Biochemist: The target is the HTH-type transcriptional regulator CynR: MLNTHHLETFKTLVETGSFTQTAQRLGLTQPAVSQHIKKLEQGLGATLLVRHGRTTELTAAGKVLVQHINELENCYARFISQWDKRIAGSKKEMDQLAVG

The starting nanobody, numbered sequentially along its chain, is: QVQLQESGGGLVQAGGSLRLSCTTSGFTSDLYRDSWFRQAPGEEREFVGAIHSVFDGTDYADSVKGRFTISRDNAKNTFYLQMNSLKTEDTAVYYCAARDITIIDDEDPEEYLYWGQGTQVTVSS

The two are predicted to dock like this:
């Protein structure tokens, strides 16, 4: 089962192109960033990154994950919107759930 | 080969609007971060903003937030910079660029950028 925090770390790593910037943005250490990626790889049964000298590249599996992260996040956002609407009540100007 | 070409530059009065286009070709996938940069005479090239076609997110430099919007039309292989409320300080050559997001490089994450030739935007007072 994939951890949503580890998915966020992977997305941030791809967005920034940098382990250092990812760690800074997320308030993590660089080893913690690497550990999140390892946990994703263990859960998926596939390597997401491969090192080539000073650079690191996405594997085929890594590219697949990148292409599906938005779908996963959109699904989660819709769930959270419905959760807030049903559980947290409507004490504020709650948006109508018509936008994904 | 990846190629980028800007169009839509020109002369516009302060307070006006202008839309730049960047037509792309030779992309082997949709795994690129598409960016706009600009360079005024005697200045270093400055980041303006970027769009991630895969992640549906945008980033903007503080100096242009709320005034500039980046969008992409994948069917036309084109991404855009909509510039509103233009100021004379926005006068520059604007460049589009693309980075291969499958490469991670702590020393130079922008090393894999491909660049257009630039289009002049001049904002008169």
């Amino acid at each position: 089962m994939l951890n949503t925090h580890h998915l966020e770390t992977f997305k941030t790593l791809v967005e920034t192109g940098s382990f250092t910037q990812t760690a800074q943005r997320l308030g993590l250490t660089q080893p913690a960033v690497s550990q999140h990626i390892k946990k994703l790889e263990q859960g998926l049964g596939a390597t997401l990154l491969v090192r080539h000298g000073r650079t690191t590249e996405l594997t085929a599996a890594g590219k697949v994950l990148v292409q599906h992260i938005n779908e996963l996040e959109n699904c989660y956002a819709r769930f959270i919107s419905q959760w807030d609407k049903r559980i947290a009540g409507s004490k504020k100007e709650m948006d109508q759930l018509a936008v994904g | 080969q990846v190629q980028l070409q800007e169009s839509g530059g020109g002369l516009v009065q302060a307070g006006g609007s202008l839309r730049l286009s960047c037509t792309t070709s030779g992309f082997t996938s949709d795994l690129y971060r598409d960016s706009w940069f600009r360079q005024a005479p005697g200045e270093e090239r400055e980041f303006v903003g970027a769009i991630h076609s895969v992640f549906d997110g945008t980033d903007y430099a503080d100096s242009v937030k709320g005034r500039f919007t980046i969008s992409r039309d994948n069917a036309k292989n084109t991404f855009y910079l909509q510039m509103n409320s233009l100021k004379t300080e926005d006068t520059a050559v604007y460049y589009c660029a693309a980075r291969d997001i499958t490469i991670i490089d702590d020393e130079d994450p922008e090393e894999y950028l491909y660049w257009g030739q630039g289009t002049q935007v001049t904002v008169s007072s």

Structural biologist: The structures and binding effects are all model predictions, so experiments might show something different.

Biochemist: What is expected of the first candidate, R33->W in the binder's CDR1?

Structural biologist: Binding is likely impaired. Arginine only grazes target E15, whereas tryptophan rests against it. The closer contact may not make up for losing a positive charge near that glutamate.

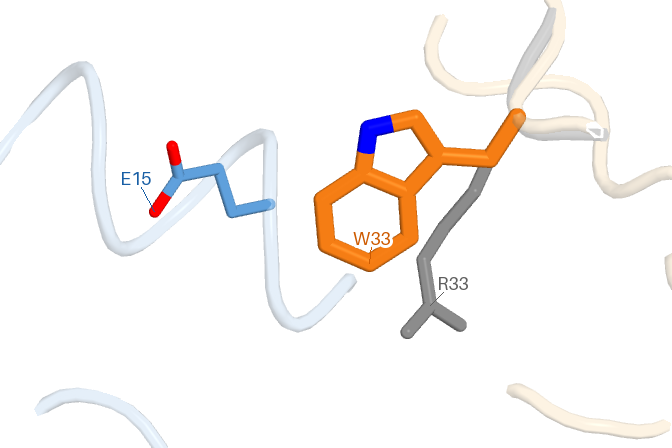
R33->W beside target E15, with the old side chain gray, the new one orange and target residues blue. Throughout, dashed lines are the polar contacts of just the one model drawn; a bond that most other predictions lack is treated as absent in the text.

Biochemist: Is E111->D, in CDR3, a favourable mutation?

Structural biologist: No, it is predicted to be strongly unfavourable. Binder E111 forms a salt bridge with target R54. The shorter aspartate may not reach, but this candidate's pose is too uncertain to say.

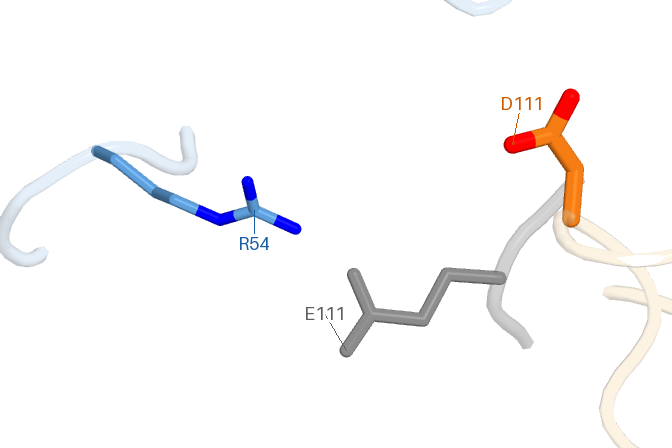
E111->D laid onto the earlier design's pose, with target R54.

Biochemist: Does I104->T, also in CDR3, outperform the parent sequence?

Structural biologist: No, it is expected to underperform. Isoleucine nestles against target L13, G17, F19 and T56, pairing backbones with T56. With threonine the pose shifts, that packing disappears and the backbone bonds to target G17 instead. A small polar side chain seems ill suited to this largely hydrophobic patch.

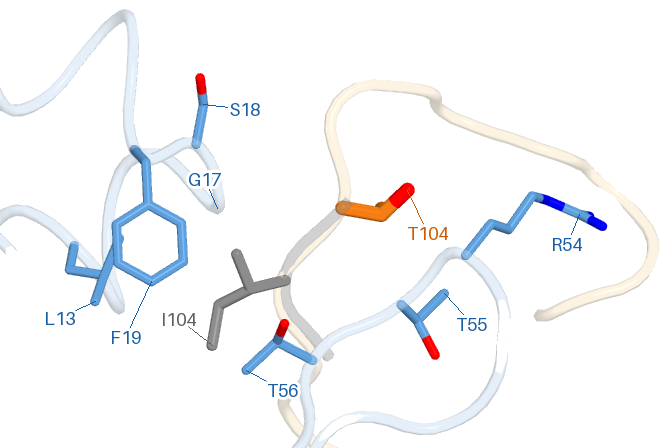
I104->T among target L13, G17, F19 and T56.

Biochemist: What is the outlook for Y112->L in CDR3?

Structural biologist: Predicted binding improves, and this becomes the parent sequence. Tyrosine lies against target T55, while leucine has no lasting target contact. Binder I103 takes up packing on T55, although binder F55 and D106 give up contacts. These exchanges don't clearly explain the gain.

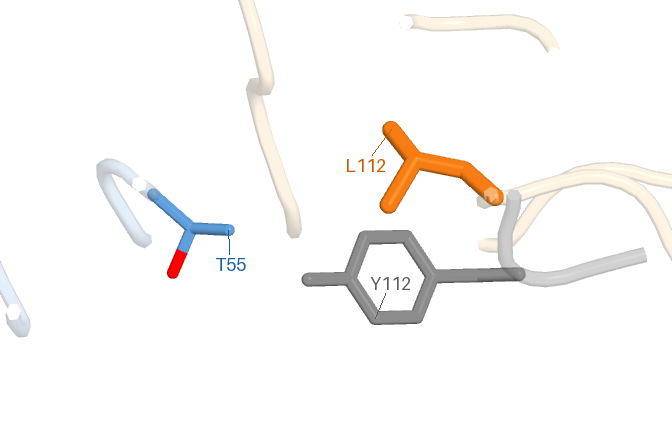
Y112->L near target T55.

Biochemist: Would T102->Y in CDR3 favour binding?

Structural biologist: No, the prediction is far worse. Both residues pair backbones with target L58 and touch target K63, and tyrosine adds packing against L58. The contacts don't account for the drop, though the ring may be too bulky here.

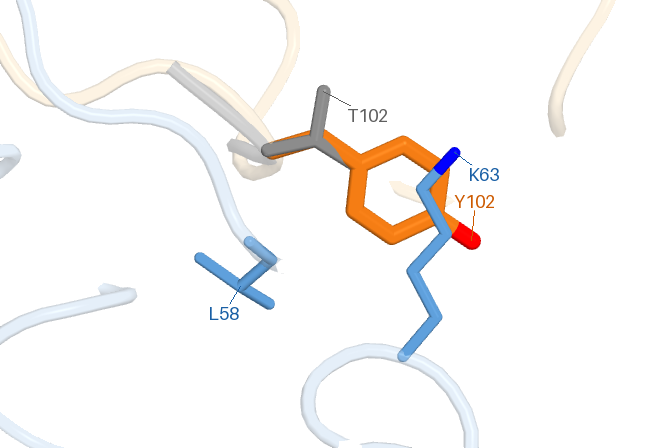
T102->Y with target L58 and K63.

Biochemist: Is it fair to say that R99->S in CDR3 beats the parent sequence?

Structural biologist: No, its modelled binding falls far short. Arginine donates hydrogen bonds to the backbone of target V14 and E15, near the end of a helix. Serine makes no stable contact, presumably because it cannot reach those carbonyls.

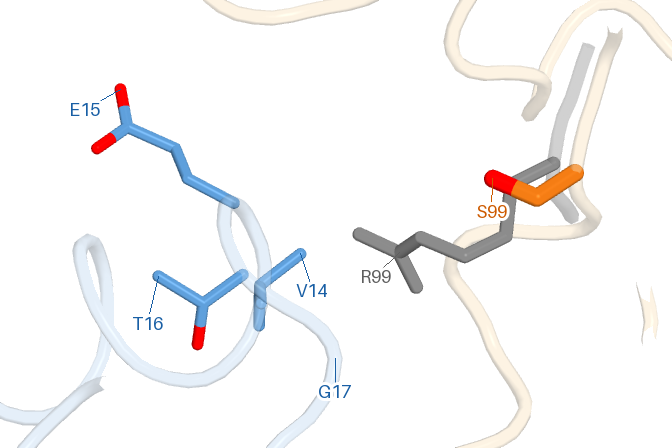
R99->S near target V14, E15, T16 and G17.

Biochemist: How should R33->K in CDR1 compare?

Structural biologist: Binding is likely comparable, so the parent sequence stays. Lysine, like arginine, only brushes target E15. Set beside the tryptophan result, this suggests that positive charge matters more here than close packing.

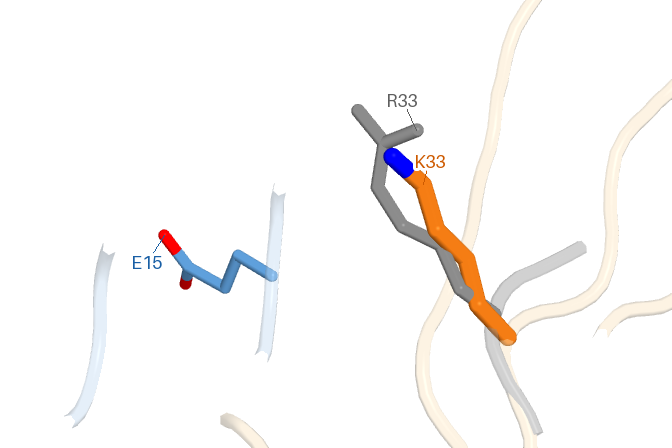
R33->K beside target E15.

Biochemist: Is E107->Y in CDR3 a helpful change?

Structural biologist: It is predicted to be neutral and isn't kept. A salt bridge to target R54 gives way to ring packing on that arginine. Binder D105 also loses its bridge to R54, while binder D106 gains one to target R51, so the changes may offset each other.

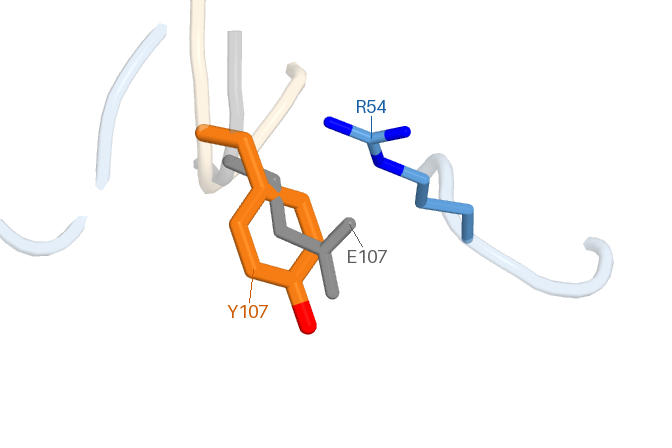
E107->Y beside target R54.

Biochemist: Does F55->I + I103->V, spanning CDR2 and CDR3, outperform the parent sequence?

Structural biologist: No, computed binding is on par, and neither is retained. Isoleucine keeps phenylalanine's contacts with target V14, E15 and V66 but loses K11, while binder residue 103 still touches target T55. The smaller hydrophobic side chains appear adequate, at least together.

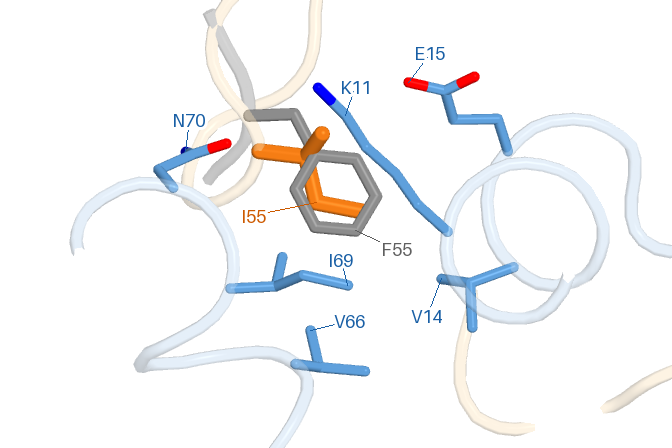
F55->I with target K11, V14, E15 and V66.

Biochemist: What is the expected outcome of D105->V in CDR3?

Structural biologist: Binding is likely much improved, making this the parent sequence. Valine gives up aspartate's salt bridge to target R54 and packing on T55, but keeps the backbone hydrogen bond with target G17 and adds one with F19. Binder D106 rearranges too, pairing backbones with target T20 and forming a salt bridge to target R51. Valine's preference for an extended backbone may help the loop align.

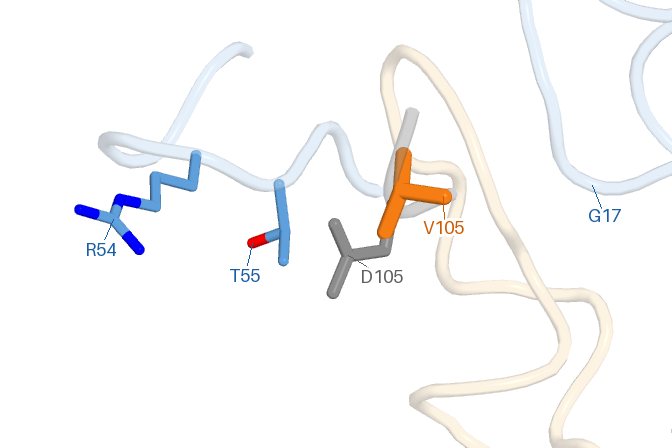
D105->V with target G17, R54 and T55.

Biochemist: Is L31->I in CDR1 favourable?

Structural biologist: It is neutral in the predictions, so leucine stays. Packing moves from target K63 to V66 on the same helix, apparently trading one nonpolar contact for a similar one.

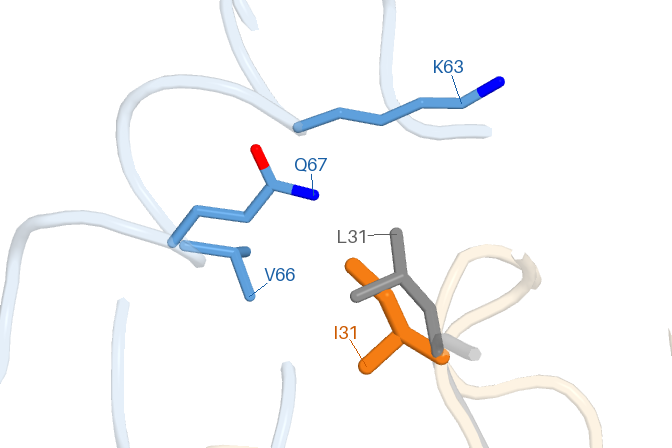
L31->I near target K63, V66 and Q67.

Biochemist: Does I101->L in CDR3 do better than the parent sequence?

Structural biologist: No, it is expected to perform similarly and isn't adopted. Either isomer sits against target V14, which seems to accept both shapes. Elsewhere, binder V54 gains packing on target V66 as binder H52 loses it on target E15.

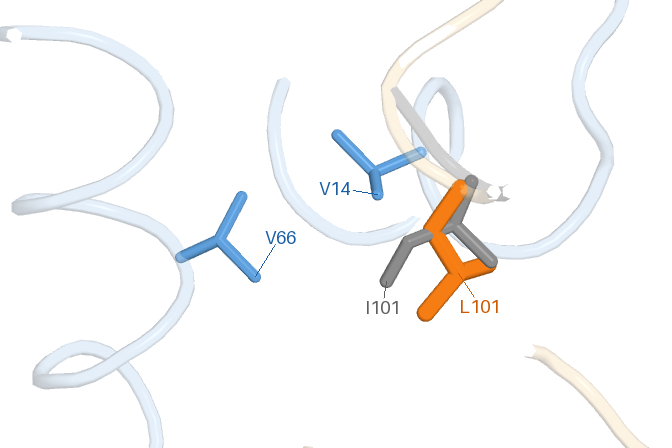
I101->L with target V14 and V66.

Biochemist: How does G57->T + E107->P, in CDR2 and CDR3, fare?

Structural biologist: Predicted binding improves, and both mutations enter the parent sequence. Glycine has no persistent contact, whereas threonine hydrogen-bonds to target E15. With proline, the backbone hydrogen bond from binder position 107 moves from target S18 to Q21. Binder V54 gains packing on target V66 and Q67, though the backbone pairing with target F19 and T20 is lost. The new hydroxyl or a stiffer loop could help, but their effects can't be separated.

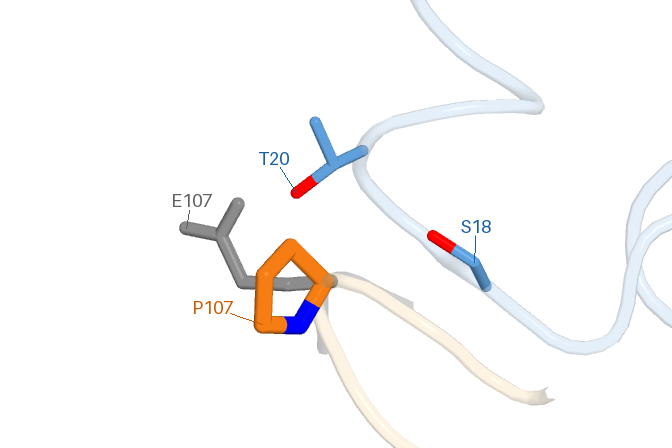
E107->P near target S18 and T20.

Biochemist: Would R33->N + T102->Y, in CDR1 and CDR3, be favourable?

Structural biologist: No, it is modelled as unfavourable. Asparagine bonds to the backbone of target E15, a residue arginine only skims, and tyrosine keeps threonine's contacts with target L58 and K63. However, binder L31, H52 and V54 lose contacts. Tyrosine is a suspect given its result alone, but the lost charge may also matter.

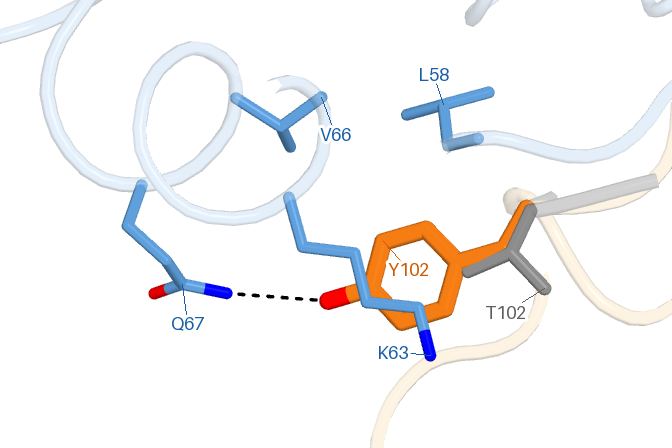
T102->Y with target L58, K63, V66 and Q67.

Biochemist: Is it accurate to say that R33->H outperforms the parent sequence?

Structural biologist: No, it is predicted to underperform. Histidine stays as marginal to target E15 as arginine, while binder H52 and F55 lose hydrogen bonds to target E15 and N70, respectively. Histidine is mostly uncharged, which again fits a preference for positive charge.

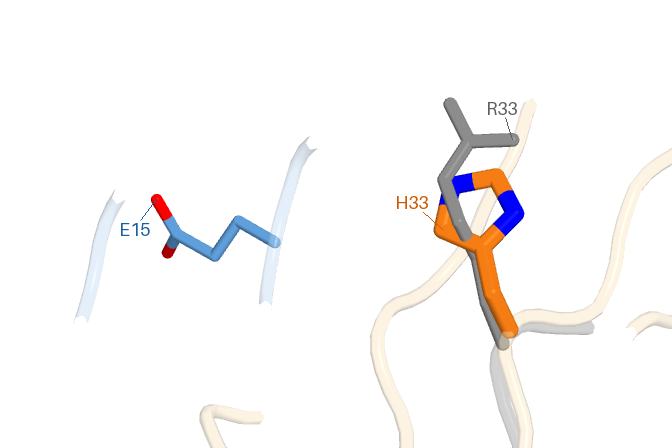
R33->H beside target E15.

Biochemist: What should we expect from L31->T in CDR1?

Structural biologist: Binding is likely impaired. Leucine leans on target K63, but threonine finds no steady partner. Since isoleucine is tolerated, this position probably needs a larger nonpolar side chain to engage the helix.

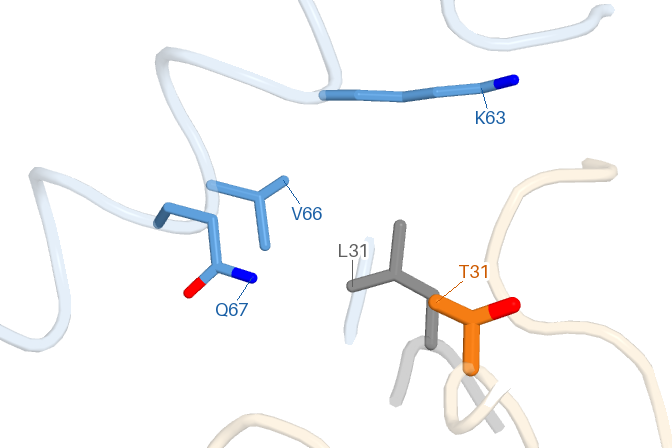
L31->T near target K63, V66 and Q67.

Biochemist: Does V105->L in CDR3 help?

Structural biologist: It is predicted neither to help nor to harm, so valine remains. The backbone bond with target G17 persists while packing moves from target T55 to R54. Leucine's similar showing suggests that being nonpolar matters more here than valine's particular shape.

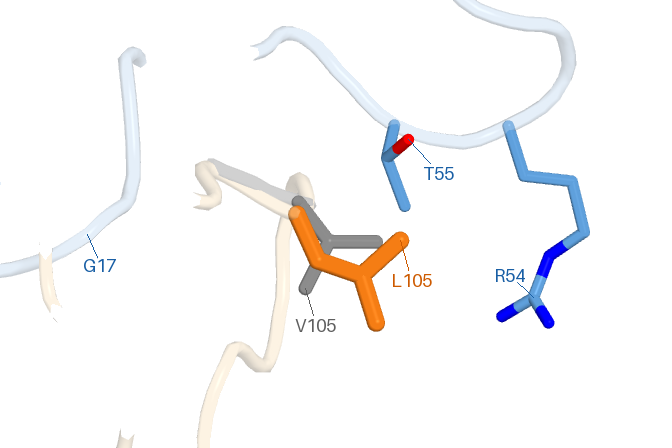
V105->L with target G17, R54 and T55.

Biochemist: Which candidate is best overall?

Structural biologist: The one carrying G57->T + D105->V + E107->P + Y112->L. Its interface is confidently modelled, and it is predicted to bind far better than the start: QVQLQESGGGLVQAGGSLRLSCTTSGFTSDLYRDSWFRQAPGEEREFVGAIHSVFDTTDYADSVKGRFTISRDNAKNTFYLQMNSLKTEDTAVYYCAARDITIIVDPDPEELLYWGQGTQVTVSS

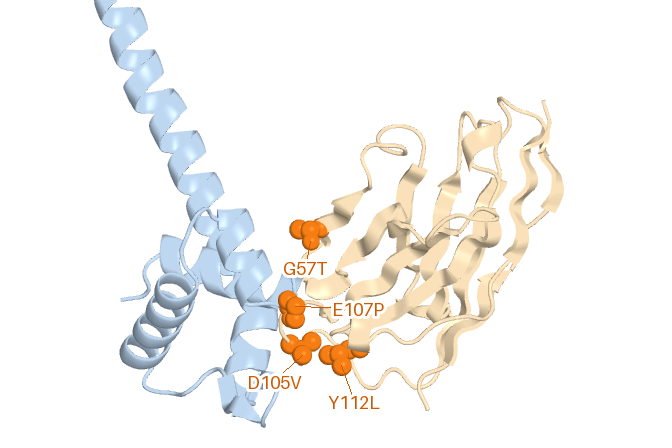
The final complex, with the target pale blue, the binder pale orange and side chains that differ from the start as orange spheres.

Biochemist: What does this target want from a binder?

Structural biologist: The predictions favour a CDR3 that pairs backbones with the target, through binder T102, I104 and V105 meeting target L58, T56 and G17, respectively. They prefer a compact residue at binder position 102, hydrophobic bulk at 104, and valine or leucine over aspartate at 105. Long charged side chains appear important at binder R99, reaching the backbone of target E15, and binder E111, bridging to target R54. Binder D106 adds hydrogen bonds around target S18 and T20.

Against the target's helices, nonpolar side chains suit binder positions 31, 55 and 101, with some freedom of shape, alongside a positive charge at 33. Leucine is preferred to tyrosine at binder position 112, and T57 and P107 are favoured as a pair. In the binder, the predictions argue against shortening R99 or E111, putting threonine at 31 or 104, placing tyrosine at 102, or using tryptophan or histidine at 33.